Interviewer: The target is an SHSP domain-containing protein from Thermoprotei, with this sequence: MEGLSPIYKWTKPLSYDMVYRGFNKARIVVFAEALDENNYKVVAREKDLLIYGYDELSNETYYLKIKLWFKIKKVEKVLKNGILTLNVKGKRFWIF

The starting nanobody, numbered sequentially along its chain, is: QVQLQESGGGLVQAGGSLRLSCAASGTIRSYEVMGWYRQAPGKEREFVAAISIGGNSGYADSVKGRFTISRDNAKNTVYLQMNSLKPEDTAVYYCAVFDFDDDDFDPSIYWGQGTQVTVSS

The two are predicted to dock like this:
């Protein structure tokens, strides 16, 4: 009697584009058709941004890890029509 | 005002190809994402493909390997090359432009009027 082996499916990276806006802001566009709007997360830790979610139709996990130039203080996000838009903001730059 | 003009739709036999074009003009400040969506009768509009100004793209699983999105940034025009067409690709195809303000994370989305694609068996 063979026990059920765990099936570890390699997660698929999401395509994205990123544009920095000055020293402390970035806009990120993620092609997120595969993400469920009710079943994804965006997590920020230090300079790392992680986006992951589960696609119930394909039974697959998707993820994206992005390292930024700056320590992340705030992330604003919206998922519309399969496009996830992120505004990522860091500490205000002191310029004296 | 924003104007989106789709072209290239029509009737084609299964296995055939079509190329859609959408030219955008007007007061759009950024053309950061341009894309294609489709809606078949009695169904919700669904994502087909999108492409960023930097050239990165994403596709619905149902069209991967058959459809190719591209853009000409000088003309603010997005293209969809559709190969190996199937009857289930029959839909009205809509062009979309995602326009971003510098401080706004919620993009304005502009839609074309649509172009009919009909794939006969």
């Amino acid at each position: 009697m063979e026990g059920l082996s765990p099936i570890y499916k390699w997660t698929k990276p999401l395509s994205y584009d990123m544009v920095y806006r000055g020293f402390n802001k970035a806009r990120i566009v993620v092609f997120a058709e595969a993400l469920d709007e009710n079943n994804y997360k965006v997590v920020a830790r230090e300079k790392d941004l992680l986006i992951y979610g589960y696609d119930e139709l394909s039974n697959e996990t998707y993820y994206l890890k992005i390292k930024l130039w700056f320590k992340i203080k705030k992330v604003e996000k919206v998922l519309k029509n399969g496009i996830l838009t992120l505004n990522v903001k860091g500490k205000r730059f002191w310029i004296f | 005002q924003v104007q989106l003009q789709e072209s290239g739709g029509g009737l084609v036999q299964a296995g055939g190809s079509l190329r859609l074009s959408c030219a955008a003009s007007g007061t759009i400040r950024s053309y950061e994402v341009m894309g294609w969506y489709r809606q078949a009768p009695g169904k919700e509009r669904e994502f087909v493909a999108a492409i960023s100004i930097g050239g990165n793209s994403g596709y619905a699983d149902s069209v991967k390997g058959r459809f190719t999105i591209s853009r000409d940034n000088a003309k603010n025009t997005v293209y969809l090359q559709m190969n190996s067409l199937k009857p289930e690709d029959t839909a009205v195809y809509y062009c979309a432009v995602f326009d971003f303000d510098d401080d706004d994370f919620d993009p304005s989305i502009y839609w074309g009027q649509g172009t009919q694609v009909t794939v006969s068996s």

Designer: All the structures and binding effects we discuss are computed predictions, and none is a laboratory measurement.

Interviewer: How does N56→L, in CDR2, alter the way the binder recognises the target?

Designer: Predicted recognition worsens sharply. The asparagine rests against target Y16 and hydrogen-bonds to its backbone and to target D17. Leucine's side chain cannot make those bonds, but the variant has no reliable bound arrangement, so the cause is uncertain. The starting design remains the parent sequence, the best so far and the base for the next edit.

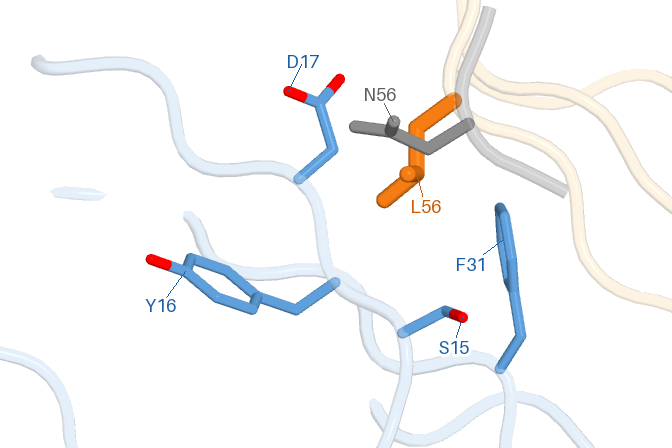
N56→L beside target S15, Y16, D17 and F31, with the old side chain gray, the new one orange and target residues blue. The close-ups each come from a single predicted structure, whose polar contacts are dashed; only those that persist from model to model count as bonds in the text.

Interviewer: Assess whether D104→K, in CDR3, damages binding.

Designer: It doesn't; predicted binding is stable. Aspartate and lysine both only graze target R27 and N87, which probably explains why even a charge reversal matters so little. The parent sequence keeps D104.

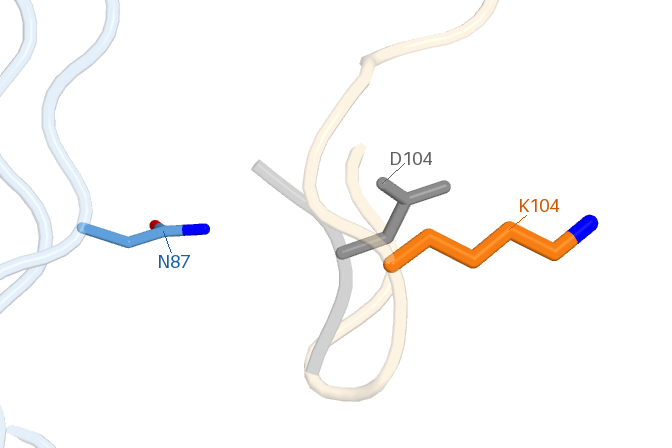
D104→K beside target N87.

Interviewer: Suppose someone swaps in D102→E in the same loop. Is that an upgrade?

Designer: No, the prediction is more of a wash. The aspartate forms a salt bridge with target R21. The longer glutamate lies against that arginine instead, and its backbone hydrogen-bonds to target R27. The exchange seems roughly even, and D102 stays.

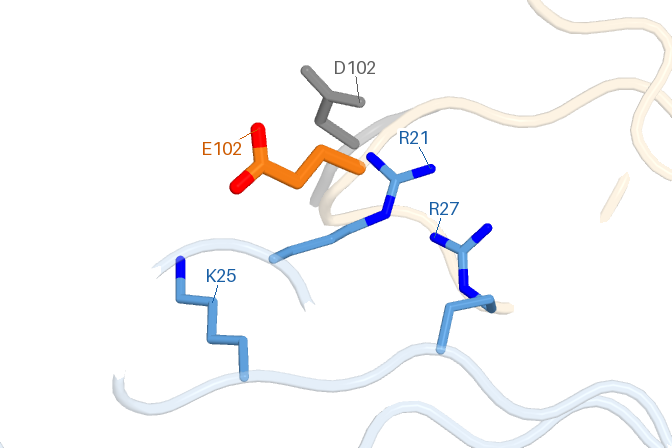
D102→E with target R21, K25 and R27.

Interviewer: Sort E32→D, in CDR1, into one of three bins: stronger binder, weaker binder, or no change.

Designer: Weaker binder, as modelled. The glutamate forms salt bridges with target R21 and R27, while the aspartate variant cannot be placed with confidence. Since the charge is the same, I infer that glutamate's extra reach matters. E32 stays.

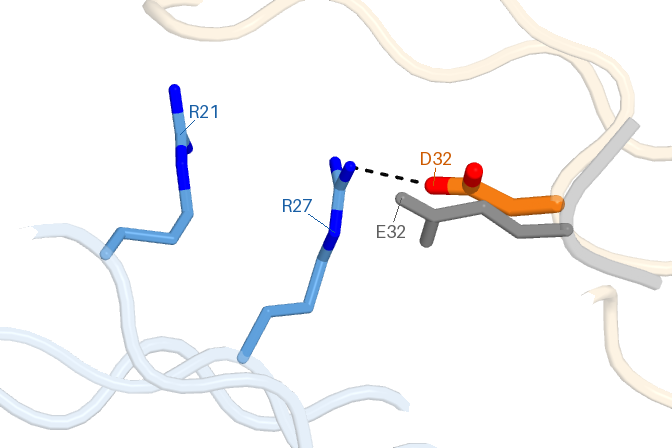
E32→D with target R21 and R27.

Interviewer: What does G58→L, in CDR2, do to recognition?

Designer: It is predicted to become far worse, so the edit is dropped. The glycine just brushes target F31, and with leucine no convincing complex emerges. There may be little room for a large side chain, or the binder may need glycine's backbone freedom.

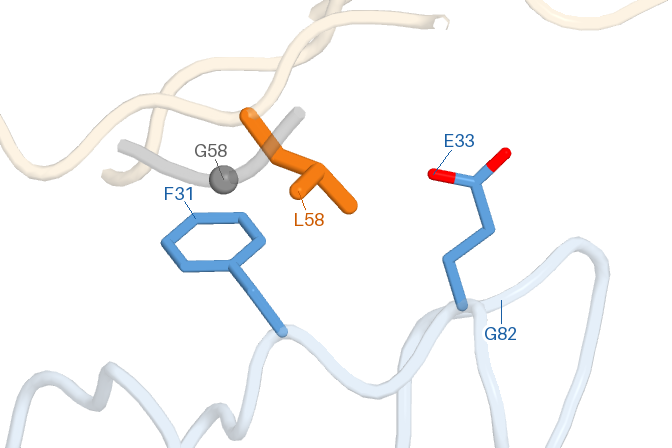
G58→L with target F31, E33 and G82.

Interviewer: Does N56→Y damage binding?

Designer: It doesn't; predicted binding improves. Tyrosine gives up asparagine's hydrogen bonds and lies against target Y16 and D17, while binder D102 gains close contact with target R21. The broad ring may suit this surface, and the lost bonds appear dispensable, so they cannot alone explain the leucine result. This variant becomes the parent sequence.

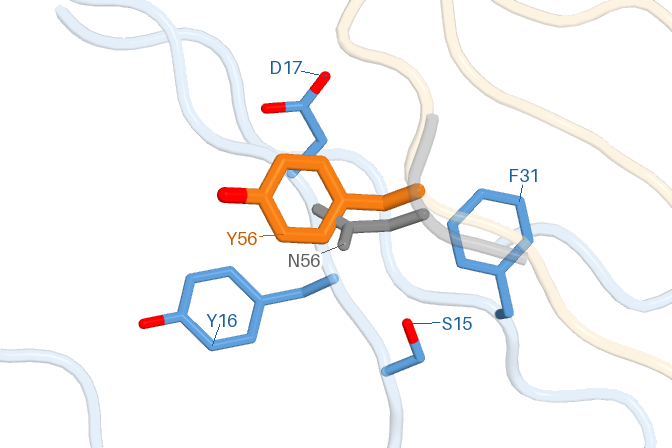
N56→Y with target S15, Y16, D17 and F31.

Interviewer: Would D106→S/I109→M, both in CDR3, be an upgrade?

Designer: No, a predicted downgrade, and neither edit is kept. Serine loses the aspartate's salt bridge with target K80 and finds no lasting partner. Isoleucine also touches that lysine, whereas methionine meets target N81. Binder F105 gains contact with target T85, but backbone hydrogen bonds from binder D102 and P107 to target R27 and K80, respectively, disappear, as does binder W111's contact with target N81. Neither edit can be blamed alone.

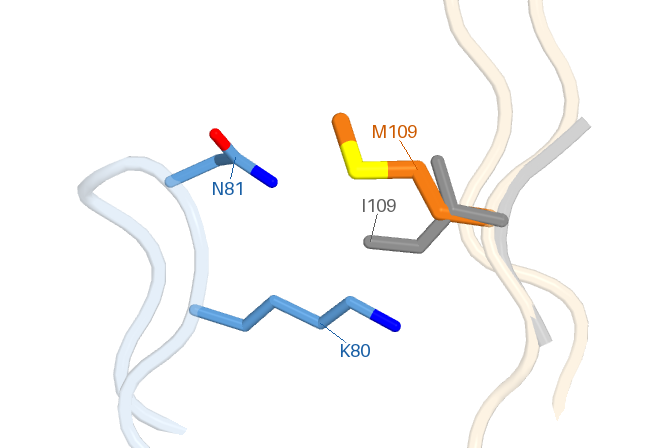
I109→M with target K80 and N81.

Interviewer: Which bin does D106→F go in: stronger, weaker, or no change?

Designer: Weaker, by prediction. Phenylalanine leans on target V78 but forfeits the salt bridge with target K80. Binder P107 loses its backbone bond to that lysine, and binder S52 loses contact with target F31. Both variants lacking D106 fare worse, suggesting that its negative charge is useful. It stays.

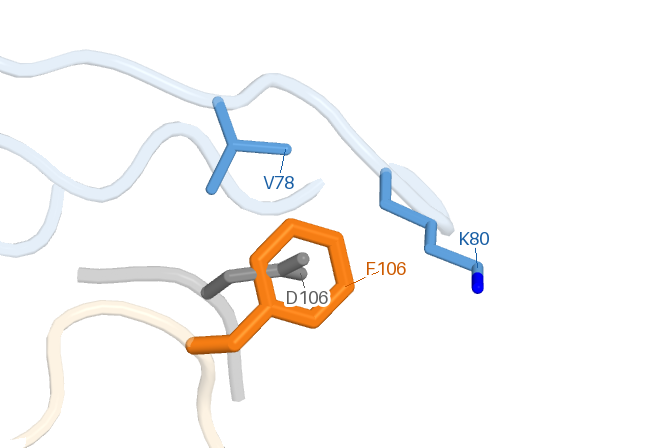
D106→F with target V78 and K80.

Interviewer: How does D101→E/F105→P, again in CDR3, alter recognition?

Designer: Modelled recognition improves, and both edits enter the parent sequence. Binder position 101 bonds to target R27 through its backbone with either side chain. Proline retains phenylalanine's contacts with target E76, V78 and N87, though not K77. Binder P107 now rests against target K80 instead of hydrogen-bonding to it. Proline may stiffen the loop in a useful shape, but the credit cannot be divided between the edits.

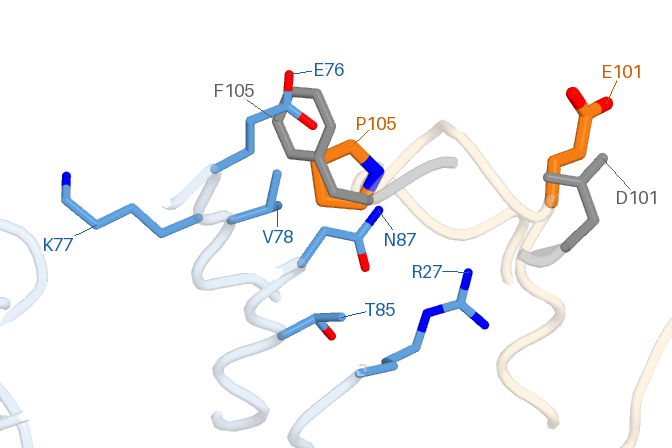
D101→E/F105→P with target R27, E76, K77, V78, T85 and N87.

Interviewer: Assess whether Y56→G harms binding.

Designer: It doesn't; computed binding holds about steady. The ring's contact with target Y16 and D17 gives way to a faint touch on target D17 and F31. The contacts don't explain why glycine matches tyrosine when leucine does so poorly. Y56 is retained.

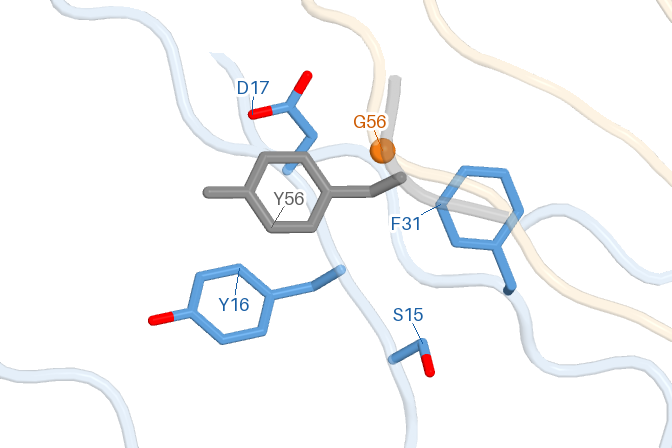
Y56→G with target S15, Y16, D17 and F31.

Interviewer: Suppose S52→I/I109→L goes in, changing CDR2 and CDR3 together. An upgrade?

Designer: No, a large predicted downgrade, and both are discarded. In the parent sequence, S52 hydrogen-bonds to target D17 and nestles against it and target F31, while binder I109 touches target K80. The variant has no dependable placement. Branched isoleucine could crowd the serine's site, though either edit might be responsible.

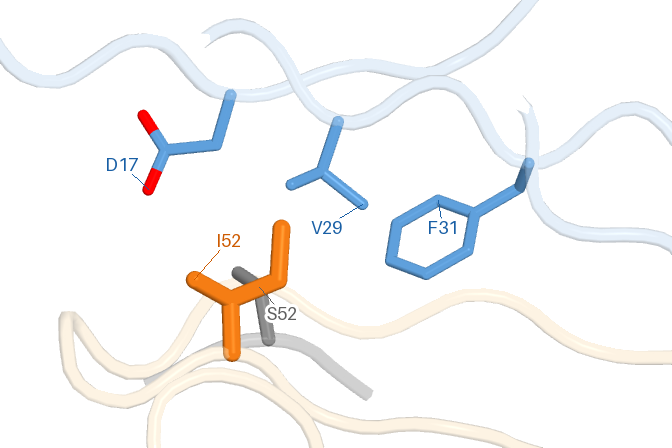
S52→I with target D17, V29 and F31.

Interviewer: Sort S52→Y on its own: stronger, weaker, or no change?

Designer: A much weaker binder is predicted, so serine stays. Tyrosine also has a hydroxyl, but carries it at the end of a bulky ring that probably cannot fit between target D17 and F31. That is an inference, since the variant's bound structure is uncertain.

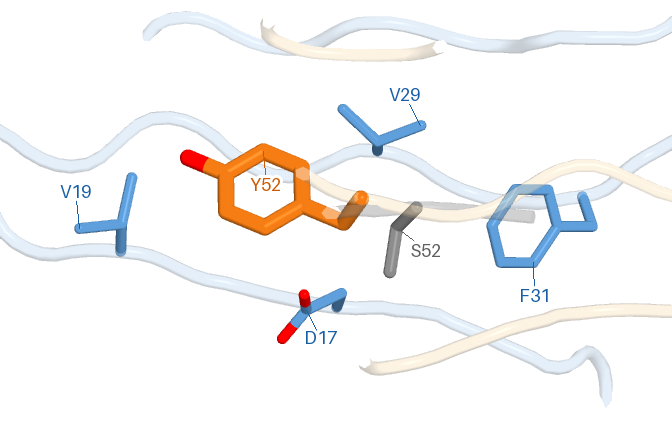
S52→Y with target D17, V19, V29 and F31.

Interviewer: And how does S52→N affect recognition?

Designer: Predicted recognition worsens greatly, again without a trustworthy complex. Asparagine is polar and could in principle donate a hydrogen bond to target D17. Every replacement tried is larger than serine, so the site seems to need its compact size, its hydroxyl placement, or both. S52 remains.

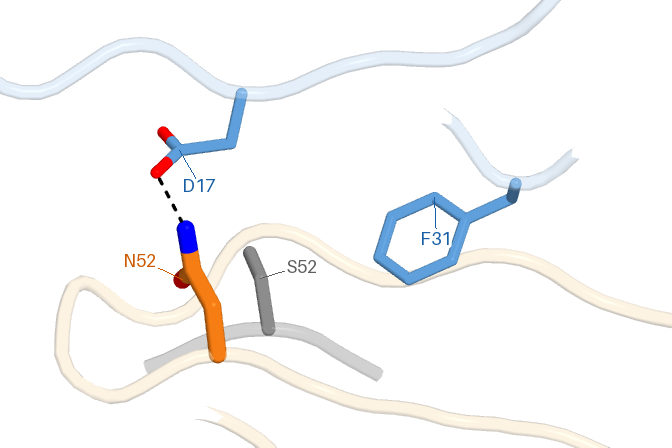
S52→N with target D17 and F31.

Interviewer: Does F100→I, in CDR3, damage binding?

Designer: No, binding is expected to stay about the same. Like phenylalanine, isoleucine sits against target R27 and T85, so a ring appears optional. It adds a backbone hydrogen bond to that arginine, binder F98 reaches target N81, and binder D102's backbone bonds to target N87. These additions bring no clear benefit, and the edit is not carried forward.

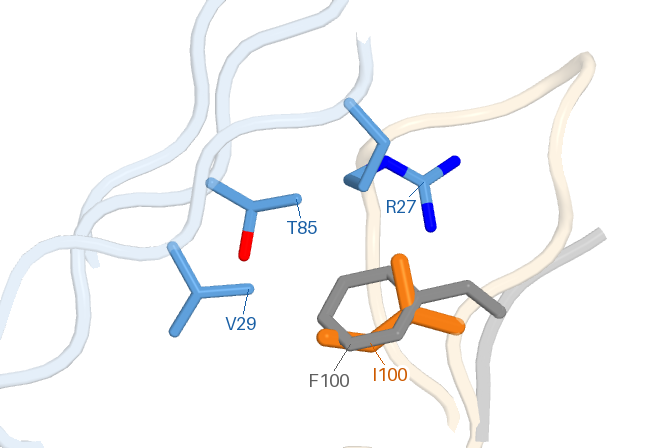
F100→I with target R27, V29 and T85.

Interviewer: Would swapping in F100→Y be an upgrade?

Designer: Yes, a predicted upgrade. The ring still lies against target R27 and T85, and now there is a hydrogen bond to that threonine. Binder P107 also recovers its backbone bond to target K80. The added hydroxyl plausibly supplies a polar partner while preserving the ring's fit. Y100 joins the parent sequence.

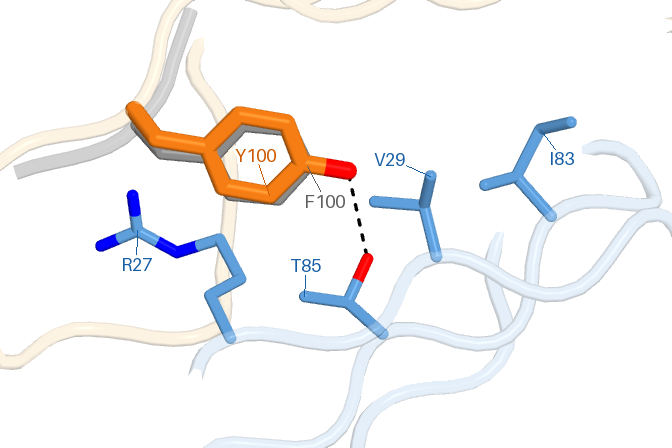
F100→Y with target R27, V29, I83 and T85.

Interviewer: Where does F98→S, also in CDR3, belong: stronger, weaker, or no change?

Designer: Far weaker, in the prediction. Phenylalanine makes a hydrophobic contact with target I83, which small, polar serine is unlikely to replace. The variant finds no clear binding position, so that explanation is tentative. F98 is kept.

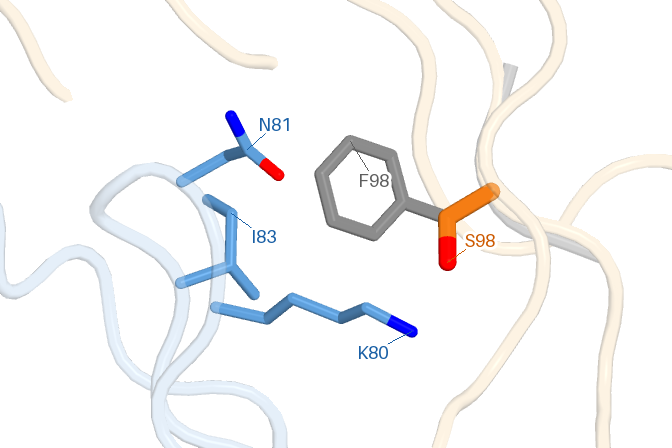
F98→S, laid onto the parent sequence's pose, with target K80, N81 and I83.

Interviewer: How does G58→W/Y59→K, in CDR2, change recognition?

Designer: Computed recognition worsens greatly, and neither edit is kept. Where glycine only skims target F31, tryptophan touches target S15, Y16, V29 and F31 and hydrogen-bonds to the S15 backbone. Lysine grazes target F31, replacing a tyrosine with no consistent contact. Meanwhile binder V33 loses target I83, and binder S57 loses its backbone bond to target S15. Bulk at 58 may displace the binder, which would fit the leucine result there, but the lysine could contribute.

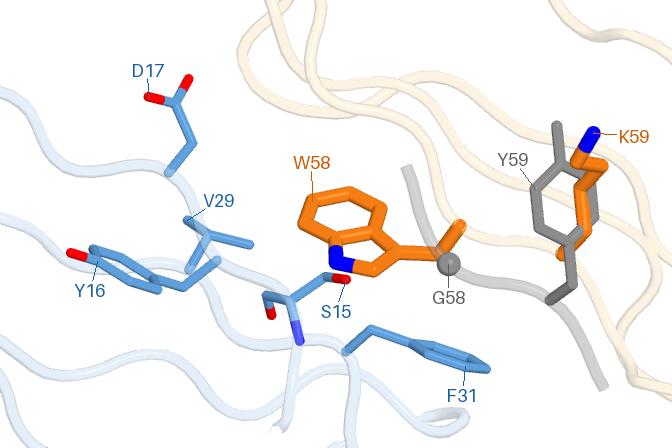
G58→W/Y59→K with target S15, Y16, D17, V29 and F31.

Interviewer: Assess whether Y100→R damages binding.

Designer: It does; predicted binding suffers badly. Tyrosine lies along target R27 and bonds to target T85, whereas the arginine variant cannot be reliably positioned. Uncharged phenylalanine, isoleucine and tyrosine are all accommodated, so repulsion from the target's arginine is a reasonable guess. Y100 stays.

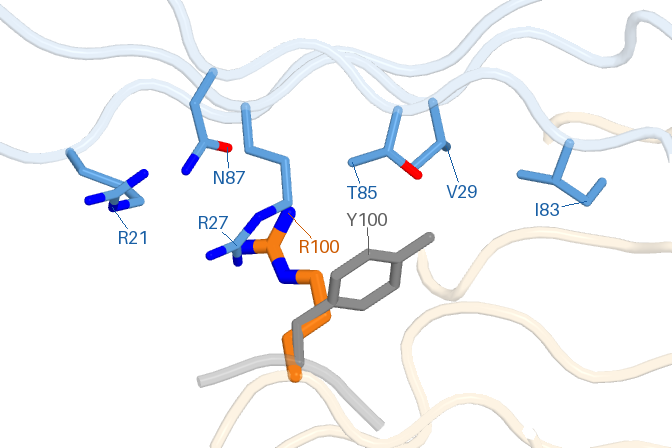
Y100→R, laid onto the parent sequence's pose, with target R21, R27, V29, I83, T85 and N87.

Interviewer: Suppose someone swaps in Y59→F. Is that an upgrade?

Designer: No, it is modelled as a wash. Neither ring keeps in contact with the target, which probably makes the hydroxyl unimportant for binding. Binder D103 gains a backbone hydrogen bond to target N87 without evident benefit, and the parent sequence is unchanged.

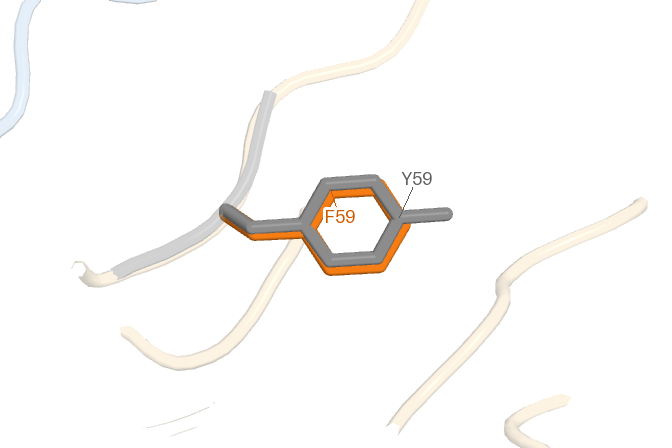
Y59→F, with no target residue close enough to be drawn.

Interviewer: Which design comes out best overall?

Designer: The one carrying N56→Y/F100→Y/D101→E/F105→P. It is predicted to be far better than the start, with moderate confidence in its interface. Its sequence is: QVQLQESGGGLVQAGGSLRLSCAASGTIRSYEVMGWYRQAPGKEREFVAAISIGGYSGYADSVKGRFTISRDNAKNTVYLQMNSLKPEDTAVYYCAVFDYEDDDPDPSIYWGQGTQVTVSS

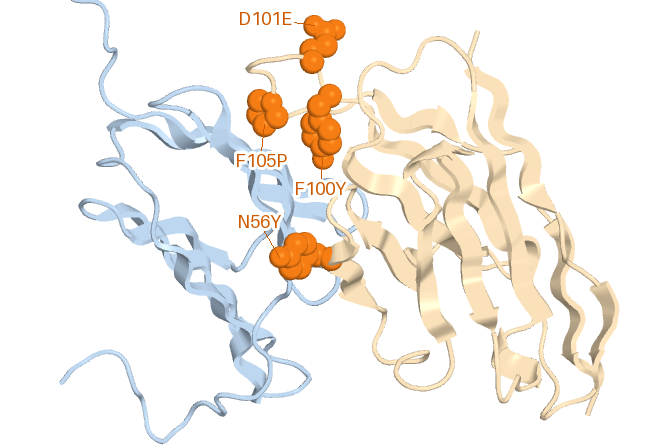
The whole final complex, with the target pale blue, the binder pale orange and side chains that differ from the start as orange spheres.

Interviewer: What does this target want from a binder?

Designer: The predictions favor acidic side chains facing the basic residues on its strands. In the best design, binder E32 pairs with target R27, binder D103 with target R21 and K25, and binder D106 with target K80. Length seems to matter at 32, where glutamate is preferred.

They also favor hydrophobic cover for the target's nonpolar patch, notably binder F98 on target I83. Binder V33 and A50 meet target V29 and F31, respectively, though no edit tests them. Binder position 100 suits a sizeable uncharged residue, with tyrosine the best tried. E101 and P105 help as a pair. In CDR2, the preference is for small serine at 52, bonded to target D17, and glycine at 58, while 56 accepts tyrosine or glycine.

On the binder, the predictions argue against larger residues at 52 or 58, leucine at 56, serine at 98, arginine at 100, and removing the acid at 106. Extra contacts alone are a poor guide, particularly when they come at the expense of existing ones.